The target is a bacterial DNA-binding transcriptional regulator of the MarR family. Its site is a largely helical surface of nonpolar side chains, bordered by charged residues and a short loop.

Target sequence: MGLDEMFNASARLQIAAILLRADEAEFSVIRDVIEVSDSALSKHLSTLSEAGYVSIKKAPRNGRQRTWAALTSKGRRAFQQHVKALQEMITVADEKIGETASD

Starting minibinder, 79 residues: SPAFTAAVMEFARALIKLAKVPLKSSPRGARFYRWLIRLVIKMLERLHNNETDPARRREMKRLIRQLKEALRREEEAAQ

The structures and effects on binding described here all come from computation, not experiment. Each design adds substitutions to the parent sequence, meaning the best binder so far.

The V21D+S25Y+R28E variant is predicted to bind far less tightly than the starting sequence. Glu28 removes a like-charge pairing with target Arg76, but binder position 21 loses its backbone hydrogen bond to target Arg21, and Tyr25 bonds to that arginine differently than serine does. Disturbing this loop may outweigh any electrostatic relief.

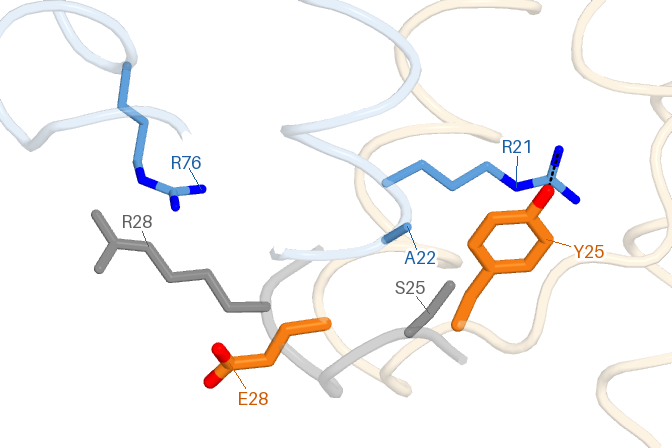
S25Y and R28E, with old side chains in gray, new ones in orange, and target Arg21, Ala22 and Arg76 in blue. Here and below, any dashes link polar atoms that lie close in one sampled model; some don't hold up in repeat predictions, and the text doesn't count them.

With R46S in place, the binder is expected to hold the target about as before. Arg46 lies against target Ile90 and forms a salt bridge with Asp94, while serine offers a hydrogen bond to Asp94. Binder Leu47 picks up Ile90, perhaps compensating. The parent sequence stays.

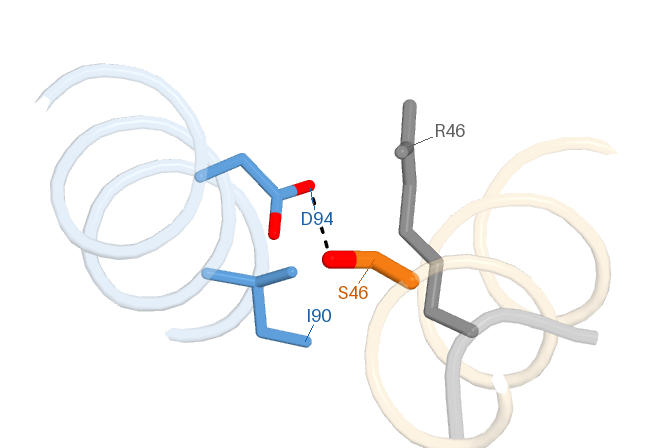
R46S beside target Ile90 and Asp94.

For F4W+K17R+W35F, predicted binding shows no clear movement. Trp4 keeps target Leu86 but loses Met89 and Ile90. Arg17 trades bonds to target Val33 and Glu35 for a hydrogen bond to Gln14, and Phe35 adds target Gln87. Gains and losses may cancel, and the design is not kept.

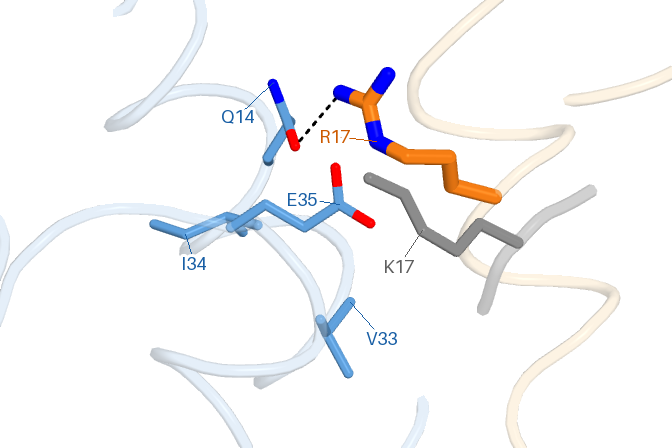
K17R with target Gln14, Val33, Ile34 and Glu35.

The F4L+Y33F+N50Q variant is predicted to gain affinity and becomes the parent sequence. Gln50, one methylene longer than asparagine, makes a new hydrogen bond to target Asp94. Leu4 touches target Ile90 but covers less of the surface than phenylalanine, and Phe33 still rests on target Arg21. Binder Leu47 also gains target Ile90. This design alone cannot apportion the credit.

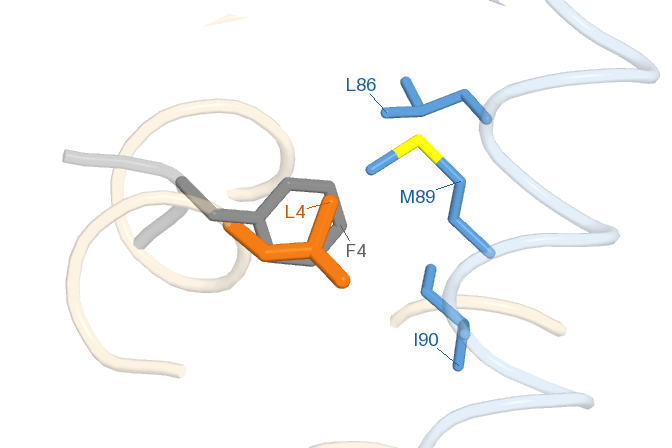
F4L near target Leu86, Met89 and Ile90.

The modelled complex with F11Y+G29Y+F32L is much weaker than that of the parent sequence. Tyr11 brings a hydroxyl among nonpolar target Leu13, Ala17 and Phe79, Tyr29 puts a ring against target Asp23, and Leu32 lacks phenylalanine's contact with target Gln80. Burying a polar group or crowding the target loop could be responsible.

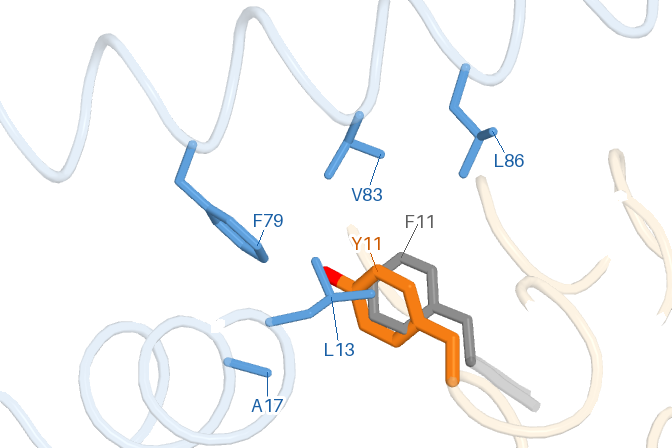
F11Y among target Leu13, Ala17, Phe79, Val83 and Leu86.

Once L23W+F32V+F33D is introduced, the binder is predicted to bind more loosely. Asp33 gains a salt bridge with target Arg21, and Trp23 lies against target Ile18 and Arg21. However, binder Leu18 loses its packing against that arginine, binder Ser25 loses its bond to the arginine's backbone, and Val32 misses target Gln80. The new contacts seem to displace more useful ones.

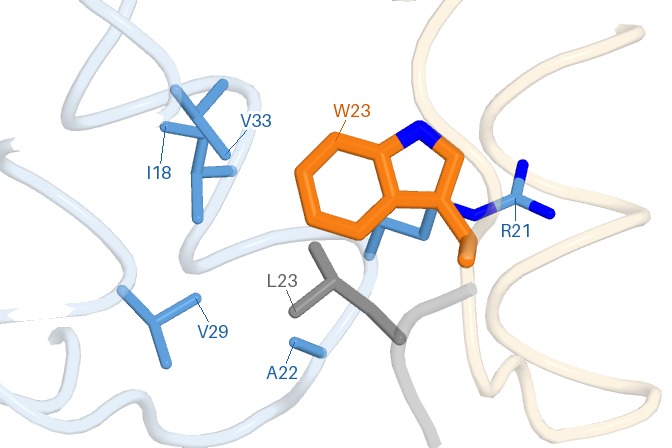
L23W with target Ile18, Arg21, Ala22, Val29 and Val33.

For F33Y, computed binding stays about level, and Phe33 is retained. Either ring rests against target Arg21, so the hydroxyl appears to matter little. This reversal suggests that the earlier gain comes from F4L, N50Q or both.

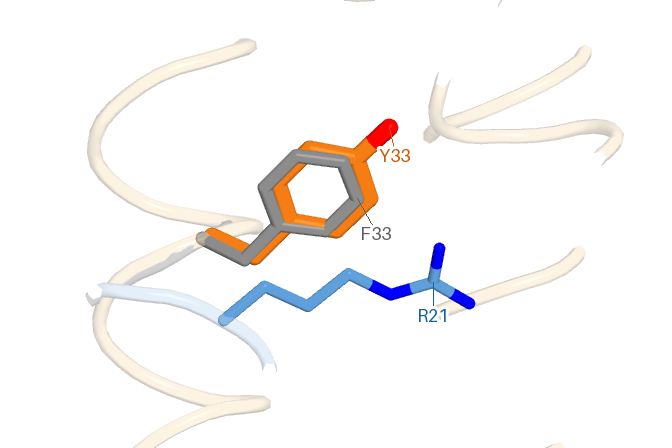
F33Y beside target Arg21.

The S26H+G29W+Q50H variant is expected to lose a great deal of affinity. His26 lacks serine's hydrogen bond to target Asp23, and Trp29 sets a bulky ring against target Leu20 and Arg21. Binder Lys17 also lets go of target Val33. Since His50 still bonds to target Asp94, disruption around the loop is the likelier cause.

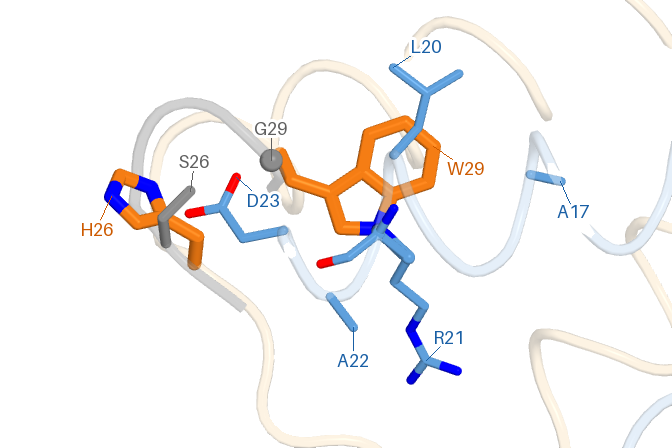
G29W and S26H with target Ala17, Leu20, Arg21, Ala22 and Asp23.

The V8F complex is predicted to be less tight than that of the parent sequence. Val8 only grazes target Ile90, whereas Phe8 sits against target Leu86, and binder Trp35 loses target Lys84. These contacts do not clearly explain the decline.

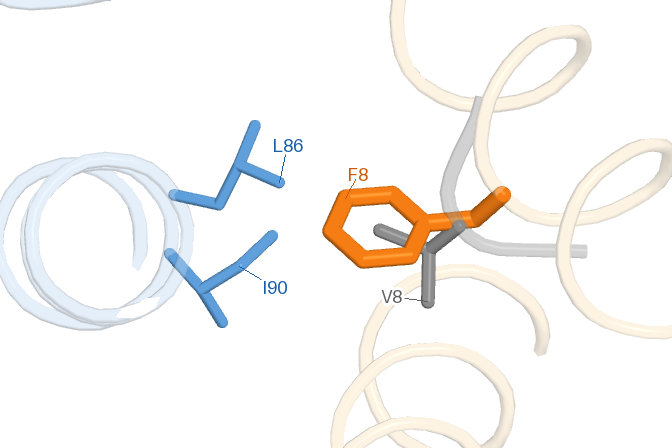
V8F near target Leu86 and Ile90.

With L47W, the modelled binder holds the target more loosely. Leu47 contacts target Ile90, but tryptophan finds no lasting partner, and binder Gln50 loses its hydrogen bond to target Asp94. The large ring probably does not fit where leucine does.

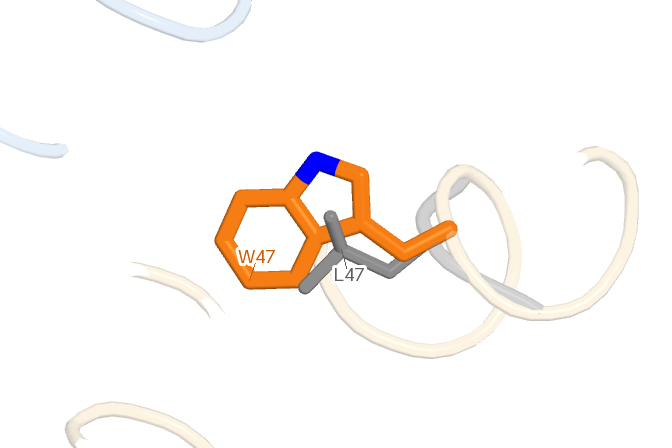
L47W, with the old binder laid onto the new pose and no target residue near enough to draw.

For R46S on the current parent sequence, predicted binding moves upward, and the substitution is carried forward. Ser46 gives up the salt bridge but still touches target Asp94, whose hydrogen bond passes from binder Gln50 to Asn49. Binder Leu36 and Met43 gain target Ala17 and Val83, respectively. The smaller side chain may let the helix settle closer, and its earlier neutral result suggests a dependence on the surrounding sequence.

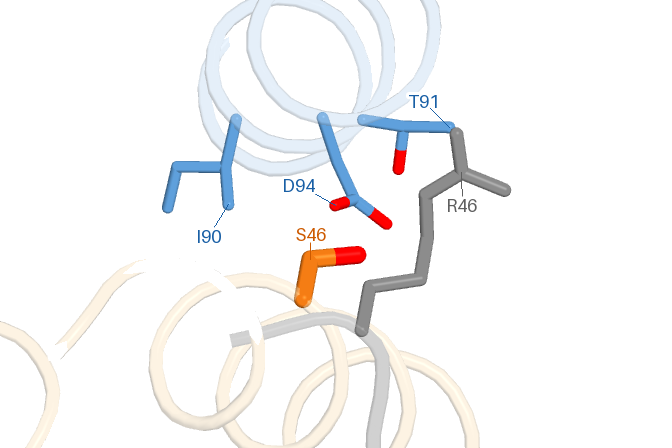
R46S with target Ile90, Thr91 and Asp94.

The L18W+V21W+S25W variant is predicted to lose affinity sharply. Trp18 gives up leucine's side-chain contacts with target Ile18 and Arg21, while binder positions 21 and 25 lose their hydrogen bonds to that arginine. The tryptophans together are probably too bulky for this closely fitted region.

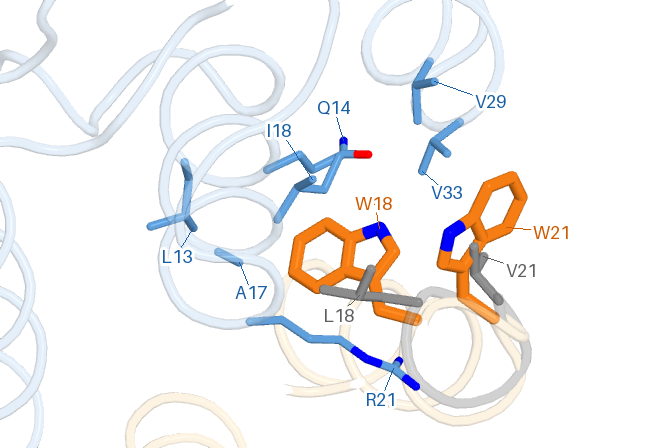
L18W and V21W among target residues including Gln14, Ala17, Ile18, Arg21 and Val33.

The computed complex with V21E+R28P+G29E is weaker than that of the parent sequence. Glu21 preserves valine's contacts, and Pro28 removes the positive charge near target Arg76. Glu29 bonds to the backbone of target Asp23 but brings like charges together, and binder Ser26 loses its bond to that aspartate. Repulsion there may contribute.

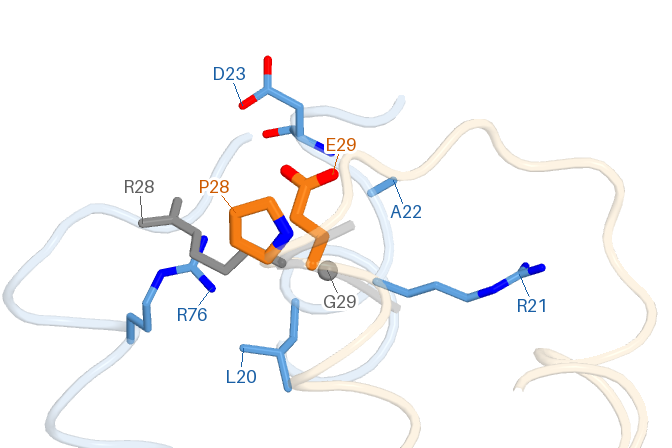
G29E and R28P with target Leu20, Arg21, Ala22, Asp23 and Arg76.

Once K24N+F33Y+L47F is introduced, binding is predicted to be far looser. Contacts at binder positions 24 and 33 hardly change, but Phe47 loses target Ile90, and binder Leu4 slips from target Leu86 and Ile90 to Met89. Given the single substitutions F33Y and L47W, the ring at position 47 is the main suspect.

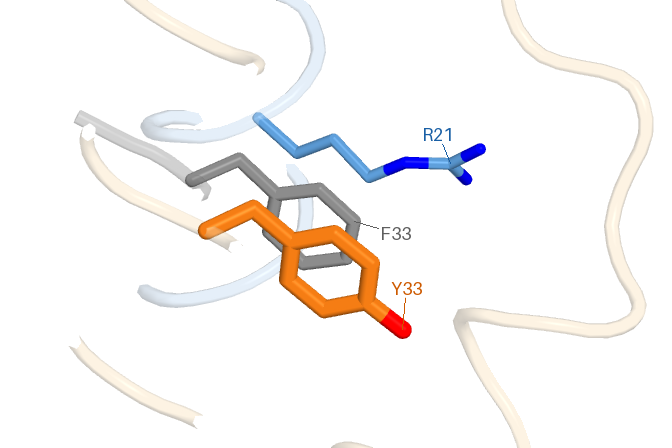
F33Y next to target Arg21.

For K24E, predicted binding is essentially unchanged, and the parent sequence stays. Lysine and glutamate both merely brush target Ala22, which may explain why reversing the charge matters so little.

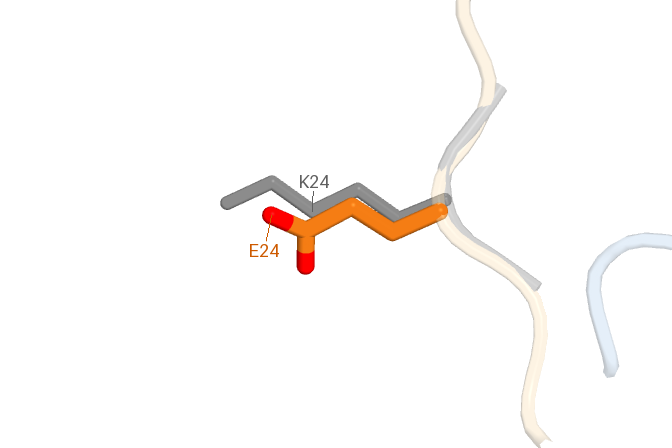
K24E, with no target residue close enough to show.

The A14F variant is expected to gain affinity and is carried forward. Ala14 reaches only target Gln14, whereas phenylalanine also covers Ile18, Val33 and Ile34. The ring appears to fill a hydrophobic patch that a methyl group leaves open.

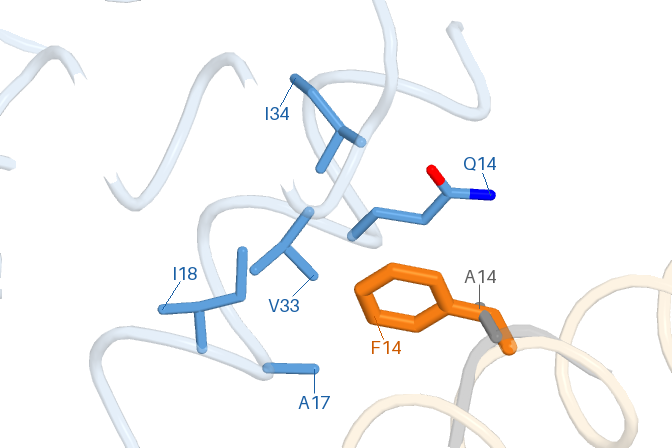
A14F among target Gln14, Ala17, Ile18, Val33 and Ile34.

The F32D+L39M+E51S complex is predicted to be about as tight as that of the parent sequence, which is retained. Asp32 loses target Gln80 but keeps Leu20 and forms a salt bridge with Arg76, possibly offsetting the missing ring. Met39 matches leucine's contacts with target Val83, Lys84 and Gln87, and binder position 51 stays off the interface.

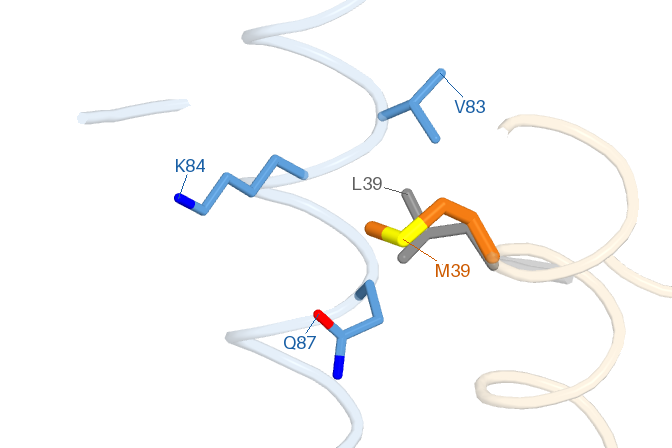
L39M with target Val83, Lys84 and Gln87.

The best design overall carries F4L+A14F+Y33F+R46S+N50Q. Its interface is modelled with confidence, and it is predicted to bind far more tightly than the start.

Its sequence: SPALTAAVMEFARFLIKLAKVPLKSSPRGARFFRWLIRLVIKMLESLHNQETDPARRREMKRLIRQLKEALRREEEAAQ

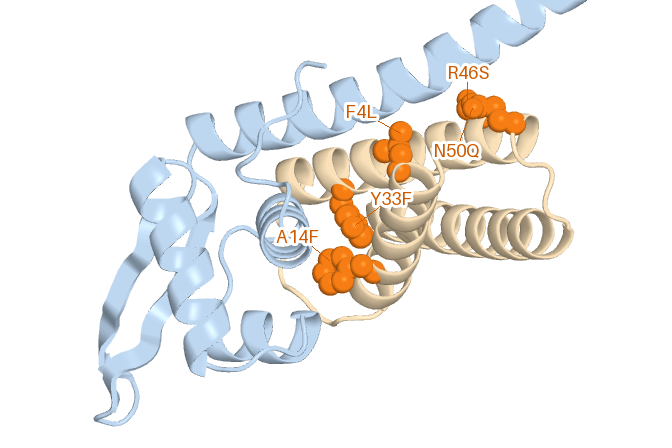
The whole final complex, with the target in pale blue, the binder in pale orange and side chains that differ from the start as orange spheres.

The predictions favor a binder with a fitted hydrophobic center. Its Phe11 and Leu36 meet target Ala17 and Phe79, and a ring at position 14 covers target Ile18, Val33 and Ile34. Binder Leu4, Met43 and Leu47 gather around target Ile90, with leucine or methionine at position 39. Near target Asp94, the preferred binder has a small serine at 46 alongside polar Asn49 and Gln50. At the opposite edge, binder Leu18, Val21, Ser25 and Ser26 hold target Arg21 and Asp23 through packing and hydrogen bonds, supported by phenylalanine or tyrosine at 33. Binder position 24 tolerates either charge, and position 32 seems to accept aspartate in place of phenylalanine.

The predictions disfavor aromatic rings at binder position 47 and phenylalanine at 8. They also argue against replacing binder Gly29 or putting bulky or acidic residues at positions 21 and 25, although that evidence comes only from combined substitutions.